# Mutating a minibinder against a Digenea SCP domain-containing protein

The target is an SCP domain-containing protein from Digenea.

Target sequence: MDEEFNVECLTEHNRLRALHGCPPLVLDSSLAKQAQEHTEKMAQQNGMYHCLDESHGENLCIREVSQPKLLTGRQATLRWYSEIAKYDFSSEQNTMAGHFTQIIWKGTTRAGFGRTVGKNGCATYIAGYYAPMGNYTGRYRENVPPPLNGSKYMPNDEEMGW

Starting binder sequence: MRLRAGEELVSVLIDVDDDVYELIVTLRTADGRLYTYTFRITVERDDDGRPTSVTIRVIMSATFPSARRR

A model of the two together, with the target as the first chain:
Amino acid sequence: MDEEFNVECLTEHNRLRALHGCPPLVLDSSLAKQAQEHTEKMAQQNGMYHCLDESHGENLCIREVSQPKLLTGRQATLRWYSEIAKYDFSSEQNTMAGHFTQIIWKGTTRAGFGRTVGKNGCATYIAGYYAPMGNYTGRYRENVPPPLNGSKYMPNDEEMGW
Amino acid sequence: MRLRAGEELVSVLIDVDDDVYELIVTLRTADGRLYTYTFRITVERDDDGRPTSVTIRVIMSATFPSARRR
């Protein structure tokens, strides 16, 4: 596993979780190794696809560019979090913001992350694995509290690596 | 992205901000799980504001657990 990448992702996840009053995630090296292996498979197959294992939650991100440019763990985390723009905290329905809600999911306690760069540095594949899994229908209000200060944080394009 | 055998298209939603569109495709697997693909669509324009190209790229994907599992 890439320890520096995992610390970067975890630090940003925990910063965002703190905005919502959620406890910090703890790094799980087994989840990180599994996430790393999955990104290697996606890079080998030149595609994005989900792992079928239901033992953990999964957020995936890909960035393809014409010149070599690394997508950072902070940038990927903020891309996932940006779904807050379309999330209704008063509703139990969520088909639009599954990445955001997994990041914030109060009941999730452990995470691990992987990154693989392909196509001579022009493709970045990132996976985040979470346990216990979030995004259960009927459990969103309990697990995805609104921001403590009442205002949605909206990452800008530069912060997301657009 | 191609549908796998037994997968069902559930919904397609578009969210628009200026010349950037997000297309969110929700699929159901044969075993009943939901997952989404998010595509980023950008429109490039010439000096007269006319569209000259459209780029469509998958950027993210998320899963939701089976309804049977808690």
């Amino acid at each position: 596993m890439d320890e520096e990448f995992n610390v970067e992702c975890l630090t940003e996840h925990n910063r965002l979780r703190a905005l919502h009053g959620c406890p910090p995630l703890v790094l799980d090296s087994s989840l990180a190794k599994q996430a790393q292996e999955h990104t290697e498979k996606m890079a080998q197959q030149n595609g994005m696809y989900h792992c079928l294992d239901e033992s953990h939650g999964e957020n995936l991100c890909i960035r393809e560019v014409s010149q070599p440019k690394l997508l950072t763990g902070r940038q990927a985390t903020l891309r996932w979090y940006s779904e807050i723009a379309k999330y209704d905290f008063s509703s139990e329905q969520n088909t639009m913001a599954g990445h955001f809600t997994q990041i914030i999911w109060k009941g999730t306690t452990r995470a691990g992350f992987g990154r693989t760069v392909g196509k001579n540095g022009c493709a970045t594949y990132i996976a985040g694995y979470y346990a216990p899994m979030g995004n259960y229908t009927g459990r969103y209000r309990e697990n995805v509290p609104p921001p403590l200060n009442g205002s949605k944080y909206m990452p800008n394009d530069e912060e997301m690596g657009w | 992205m191609r549908l796998r055998a037994g997968e069902e298209l559930v919904s397609v939603l578009i969210d628009v901000d200026d010349d950037v569109y997000e297309l969110i495709v929700t699929l159901r697997t044969a075993d009943g799980r939901l997952y989404t693909y998010t595509f980023r669509i950008t429109v490039e324009r010439d000096d007269d504001g006319r569209p000259t190209s459209v780029t469509i790229r998958v950027i993210m994907s998320a899963t939701f657990p089976s309804a049977r599992r808690r």

All structures and effects on binding are computed rather than measured, and reflect how favorable each predicted interface looks.

## Trial 1: T26I+I59S

Binder Thr26 grazes target Thr95, while binder Ile59, on strand 4, pairs its backbone with target Ile62 and rests against target Trp162. The T26I+I59S variant's predicted affinity decreases, so the starting design remains the parent sequence. No reliable bound arrangement emerges. Serine may be too small and polar beside the tryptophan, but either mutation could be responsible.

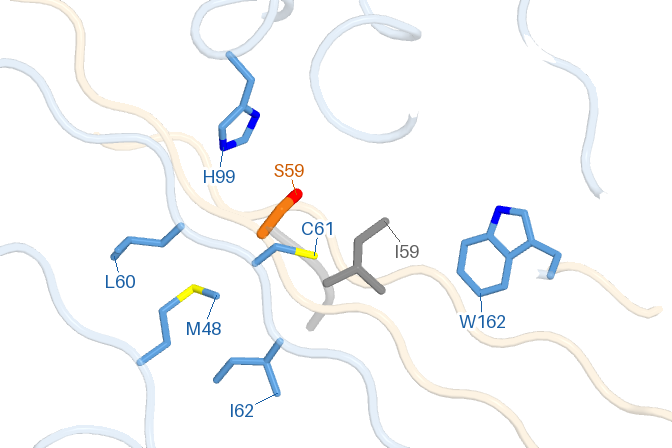
I59S, with the old side chain gray, the new one orange and target residues, including Ile62 and Trp162, blue. Dashes in these pictures mark polar contacts in a single prediction; only those that persist from model to model count as bonds in the text.

## Trial 2: T38K+A62G

Binder Thr38, on strand 3, brushes target Glu83 and His99. Binder Ala62, on strand 4, lies against target Gly98 and His99, and its backbone hydrogen-bonds to target His50 and His99. With T38K+A62G, the complex is expected to be about as stable as before, and neither mutation is kept. The lysine forms a salt bridge with target Glu83 and the glycine retains the backbone bonds. Lost packing at position 62 and lost salt bridges elsewhere may offset the new charge pair.

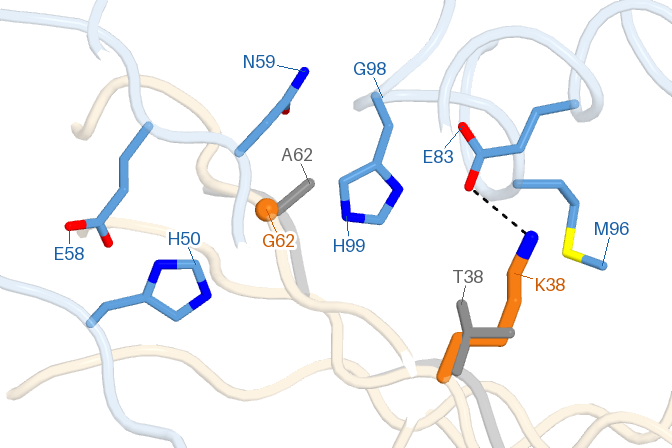
T38K+A62G with target His50, Glu83, Gly98 and His99.

## Trial 3: M60R

Binder Met60, on strand 4, nestles against target Trp80, Glu83 and His99. As a result of M60R, predicted affinity falls, and the mutation is dropped. The variant cannot be placed with confidence. Despite the nearby glutamate, this partly aromatic site probably suits a flexible nonpolar side chain better than a charged one.

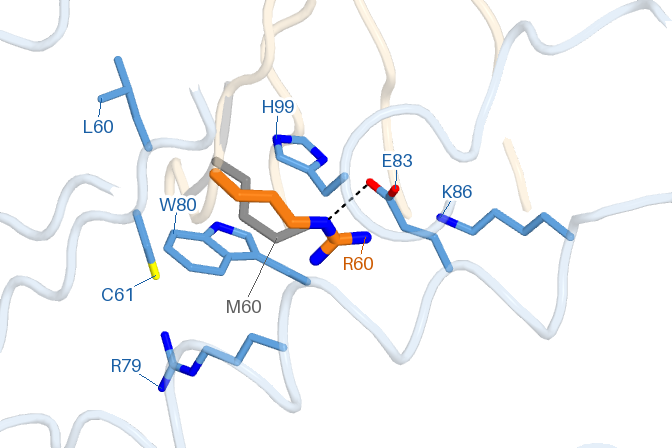
M60R with target Arg79, Trp80, Glu83 and His99.

## Trial 4: R69Q

Arg69, in the binder's tail, only skims target Tyr136. R69Q has a modelled affinity similar to that of the parent sequence and is not adopted. Glutamine settles against the tyrosine, but this tail contact apparently adds little.

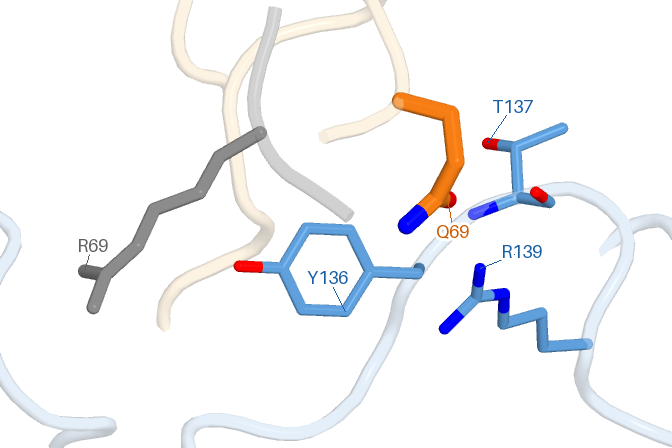
R69Q with target Tyr136, Thr137 and Arg139, the old binder laid onto the new pose.

## Trial 5: E22D+I59Y

Binder Glu22, on strand 2, forms a salt bridge with target Lys86, and binder Ile59 contacts target Ile62 and Trp162. Built from the parent sequence, E22D+I59Y is predicted to be the weaker binder and is discarded. Its bound position is uncertain. Aspartate may reach the lysine less easily, or tyrosine may crowd the strand pairing.

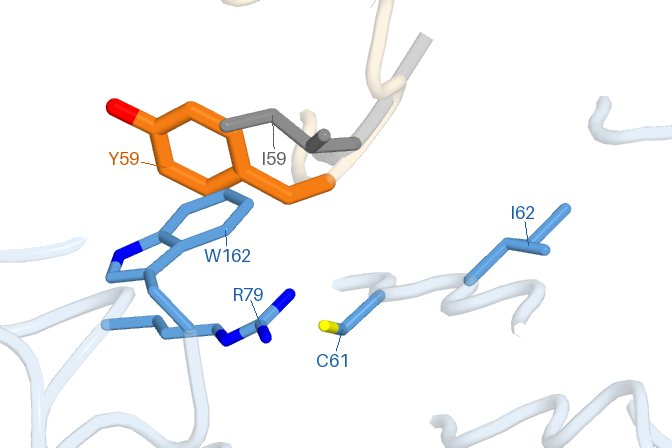
I59Y with target Cys61, Ile62, Arg79 and Trp162.

## Trial 6: S66K+R70D

In the binder's tail, Ser66 hydrogen-bonds to target Glu54, and the terminal Arg70 has no lasting partner. The S66K+R70D variant's computed affinity is maintained, and the parent sequence stands. The lysine gives up the hydrogen bond and just reaches target Tyr136, suggesting that this bond is dispensable.

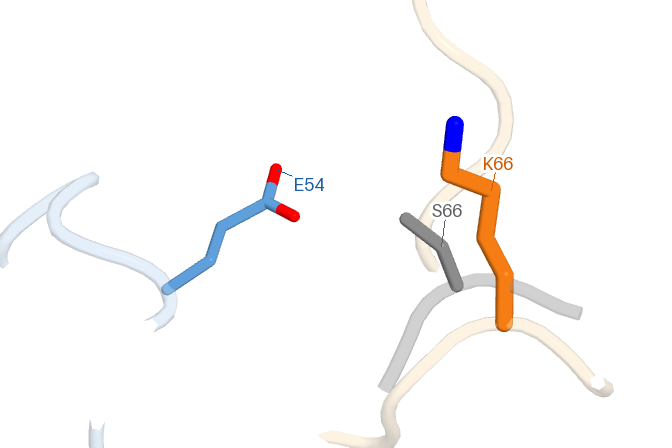
S66K with target Glu54.

## Trial 7: T38P+F64T

Binder Thr38 lightly contacts target Glu83 and His99, while binder Phe64, on strand 4, lies against target Asn94, Gly98 and Asn135. If the binder acquires T38P+F64T, the complex is predicted to be far less stable, so both are rejected. No dependable pose is found. Proline lacks the backbone NH used in sheet bonding and may disrupt strand 3, while threonine cannot cover the surface of a phenyl ring. Either could explain the drop.

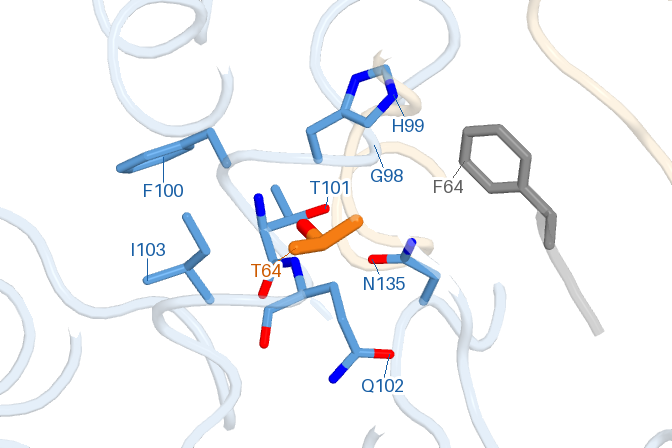
F64T with target Gly98, His99 and Asn135, the variant laid onto the earlier design's pose.

## Trial 8: A62T

Binder Ala62 sits against target Gly98 and His99, with backbone hydrogen bonds to target His50 and His99. A62T brings a large gain in predicted affinity and becomes the parent sequence. Threonine preserves those contacts and adds hydrogen bonds to target Asn59 and the backbone of target Glu58. Its hydroxyl probably satisfies polar groups that alanine cannot, while the side chain stays compact enough to fit.

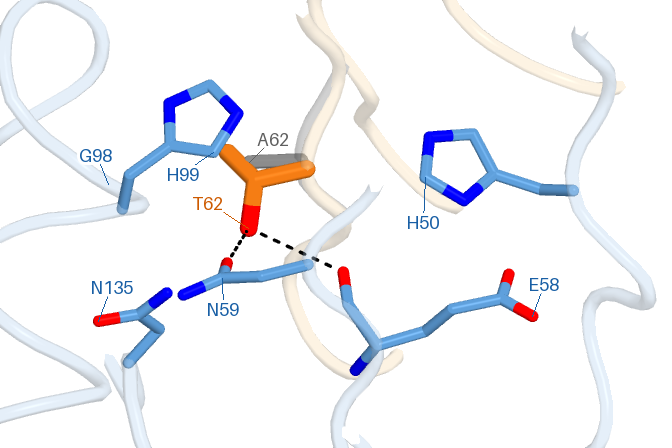
A62T with target His50, Glu58, Asn59, Gly98 and His99.

## Trial 9: T62N

Binder Thr62 hydrogen-bonds to target Asn59 and the target Glu58 backbone, besides contacting target His50, Gly98 and His99. For T62N, modelled affinity is lower than that of the parent sequence, so threonine stays. The bonds to target Glu58 and Asn59 vanish, as does the one from the binder Thr63 backbone to target Asn135. Polarity alone seems insufficient: the longer amide probably has the wrong geometry.

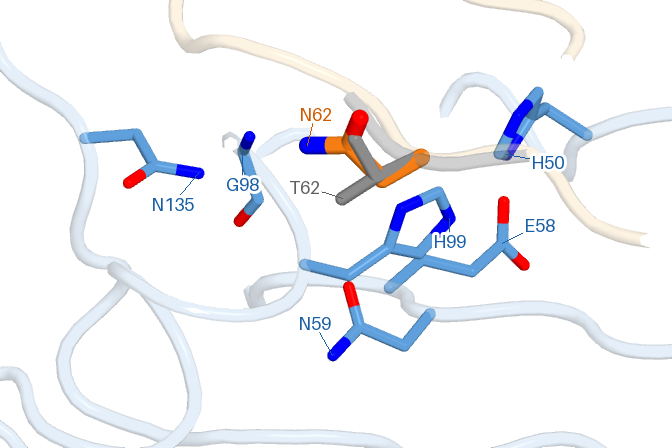
T62N with target Glu58, Asn59, His99 and Asn135.

## Trial 10: D15L+R69P

In the current parent sequence, Asp15 on strand 1 forms a salt bridge with target Lys86, and binder Arg69 has no persistent contact. The D15L+R69P variant is predicted to bind neither more strongly nor more weakly and is set aside. Leucine leans on target Lys86 and Met96, and proline on target Tyr136. The added packing may roughly repay the lost salt bridge.

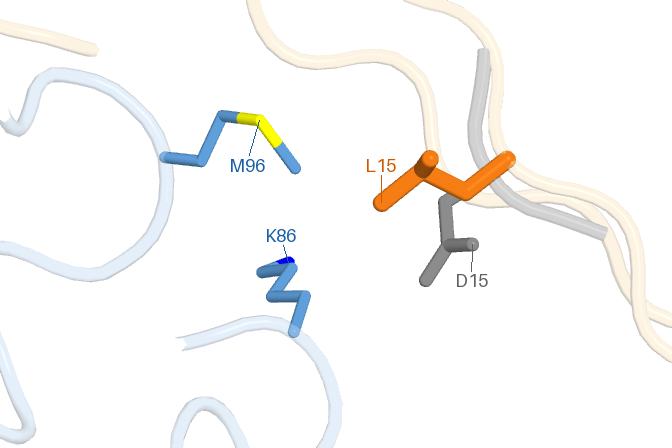
D15L with target Lys86 and Met96.

## Trial 11: Y35D+T36V

On strand 3, binder Tyr35 rests on target His50, and binder Thr36 grazes target His50, Thr95 and His99. The Y35D+T36V variant's predicted affinity increases, and both mutations join A62T in the parent sequence.

Aspartate still meets target His50, and valine only brushes target Thr95. Elsewhere, binder Arg4 gains packing with target Tyr49, binder Thr29 hydrogen-bonds to target Glu54, and binder Arg33 moves its hydrogen bond from the backbone of target Leu52 to that of Cys51. Some packing against target Lys86 and Met96 is lost. The smaller aspartate may let the sheet settle differently, or valine may stabilize the strand; their effects cannot be separated.

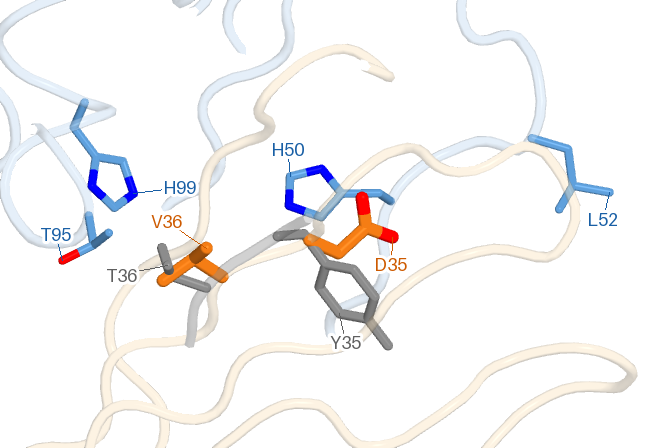
Y35D+T36V with target His50, Leu52, Thr95 and His99.

## Trial 12: I59A+T63K

Binder Ile59 contacts target Ile62 and Trp162. Further along strand 4, binder Thr63 touches target His50 and hydrogen-bonds with target Glu58 and Asn135. With I59A+T63K, the complex is expected to be far less stable, and the pair is dropped. The pose is too uncertain to read, but trimming a hydrophobic contact while adding a long, charged side chain may unseat the strand.

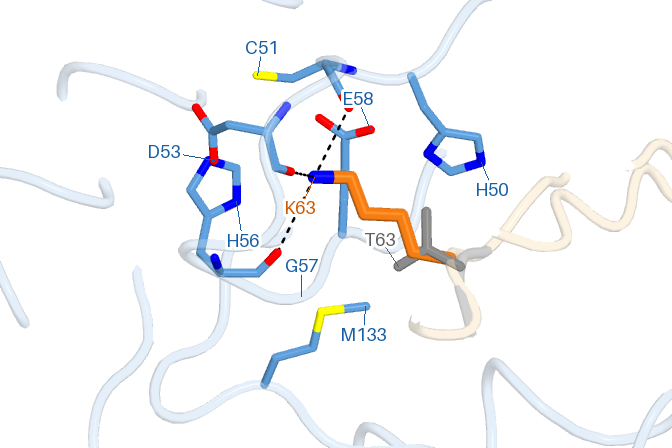
T63K with target His50, Asp53, Glu58 and Met133.

## Trial 13: L13I+Y37N

Binder Leu13, on strand 1, skims target Met96. Binder Tyr37, on strand 3, spans target Met48, Tyr49 and His50 and hydrogen-bonds to that histidine's backbone. As a result of L13I+Y37N, predicted affinity declines, and neither is kept. Isoleucine contacts target Met96 more fully, but asparagine finds no steady partner. Losing the broad aromatic contact is the likelier cause, though it is not isolated.

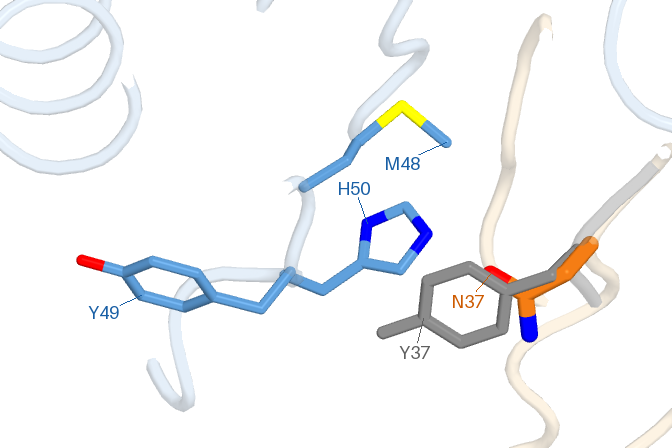
Y37N with target Met48, Tyr49 and His50.

## Trial 14: V58L

Binder Val58, on strand 4, sits against target Met48. For V58L, computed affinity is similar to that of the parent sequence, which is retained. Leucine keeps the contact while binder Tyr37 loses its own with the same methionine, so the extra bulk may merely redistribute packing.

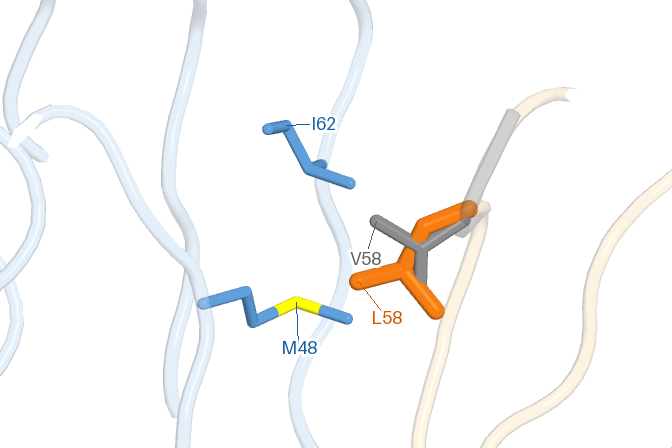
V58L with target Met48 and Ile62.

## Trial 15: R69P

In the present model, Arg69 in the binder's tail forms a salt bridge with target Glu54. Built from the parent sequence, R69P is predicted to be about an equal binder and is not carried forward. Proline lies against target Tyr136 instead, consistent with a mobile tail trading one minor contact for another.

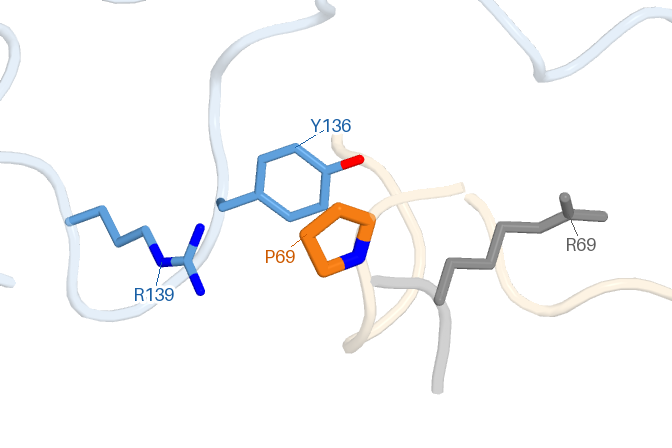
R69P with target Tyr136 and Arg139, the old binder laid onto the new pose.

## Trial 16: D31S+I59A

Binder Asp31, in a loop, sits near the like-charged target Glu54, and binder Ile59 contacts target Ile62 and Trp162. The D31S+I59A variant's modelled affinity decreases, so the parent sequence stays. Serine hydrogen-bonds to the glutamate. Alanine keeps the backbone pairing but touches target Met48 instead of Trp162, while binder Val58 makes the opposite switch. Every variant that replaces binder Ile59 has fared worse, suggesting that its side chain matters.

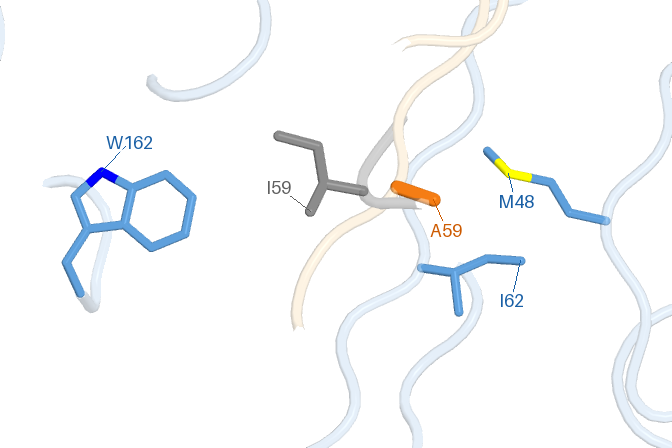
I59A with target Met48, Ile62 and Trp162.

## Trial 17: R68P

Arg68, in the binder's tail, makes no sustained contact with the target. If the binder acquires R68P, the complex is predicted to be about as stable as before, and arginine is retained. Proline also finds no partner, which probably explains the indifference.

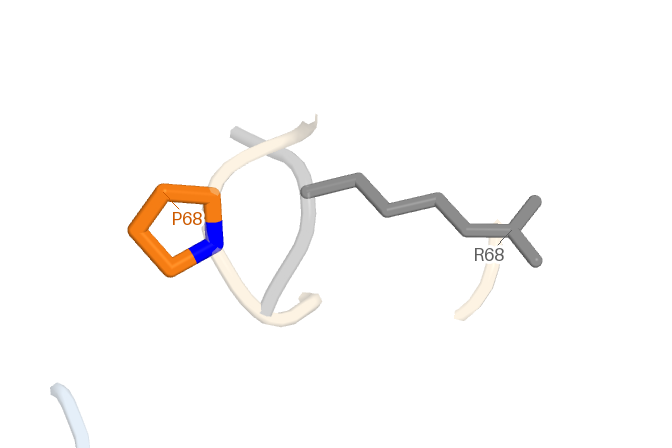
R68P, with no target residue close enough to draw.

## Trial 18: A67E

Ala67, also in the binder's tail, has no regular target partner. With A67E, predicted affinity is neither gained nor lost, and the mutation is left out. Glutamate just grazes target Thr137 and probably remains mostly in solvent.

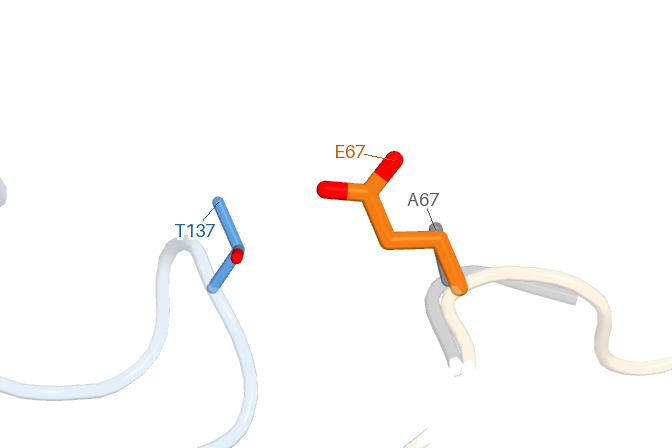
A67E with target Thr137.

## Trial 19: D31S+T63K

Binder Asp31 lies near target Glu54, and binder Thr63 contacts target His50, Glu58 and Asn135. D31S+T63K has a computed affinity similar to that of the parent sequence and is not adopted. Serine hydrogen-bonds to target Glu54. Lysine bonds to the backbones of target Asp53 and His56 and lies along target Gly57, Glu58 and Met133, but binder Thr29 and Tyr37 lose hydrogen bonds, perhaps cancelling the gains. Tolerance of this pair points to I59A as the main liability in trials 12 and 16.

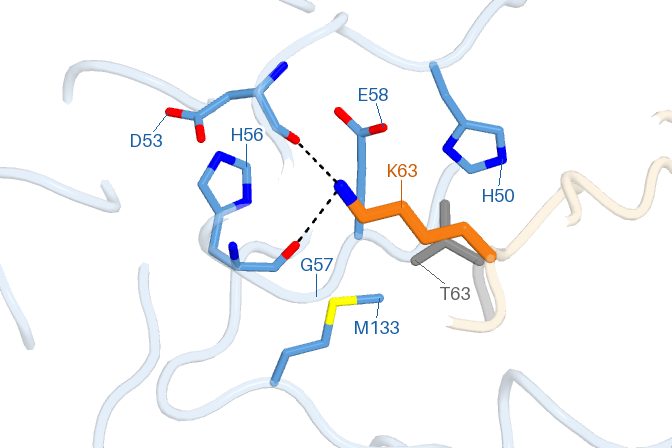
T63K with target Asp53, His56, Gly57, Glu58 and Met133.

## The final design

The best design is that of trial 11, carrying Y35D+T36V+A62T, and its predicted binding is far better than that of the start.

Final sequence: MRLRAGEELVSVLIDVDDDVYELIVTLRTADGRLDVYTFRITVERDDDGRPTSVTIRVIMSTTFPSARRR

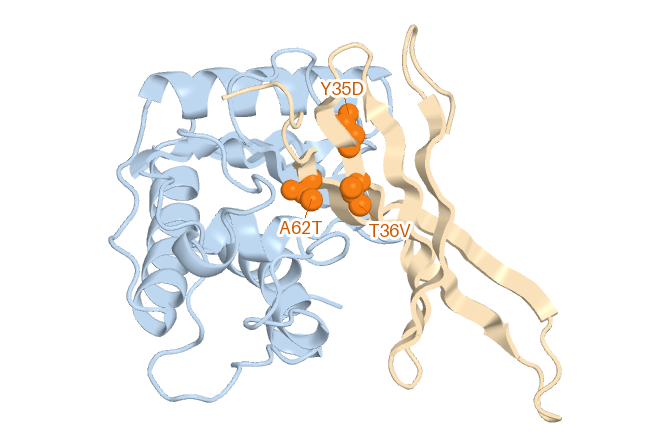
The final complex, with the target pale blue, the binder pale orange and side chains that differ from the start as orange spheres.

## What the predictions favor

The predictions favor a binder whose strand 4 pairs backbone to backbone with target Leu60 and Ile62. The clearest preference is threonine at binder position 62, a compact side chain whose hydroxyl can reach target Glu58 and Asn59. Binder position 60 favors methionine over arginine beside target Trp80.

Paired mutations give less direct support for a branched hydrophobic residue at binder position 59 against target Trp162, tyrosine at 37 across target Met48 to His50, and phenylalanine at 64 near target Gly98 and Asn135. Binder Asp35 and Val36 are favored together. Changes in the binder's tail, positions 66 to 70, make little predicted difference, and the salt bridges tested appear exchangeable.

The predictions argue against arginine at binder position 60 and asparagine at 62 and, more tentatively, against replacing binder Ile59, shrinking the aromatic residues at 37 and 64, or putting proline into strand 3.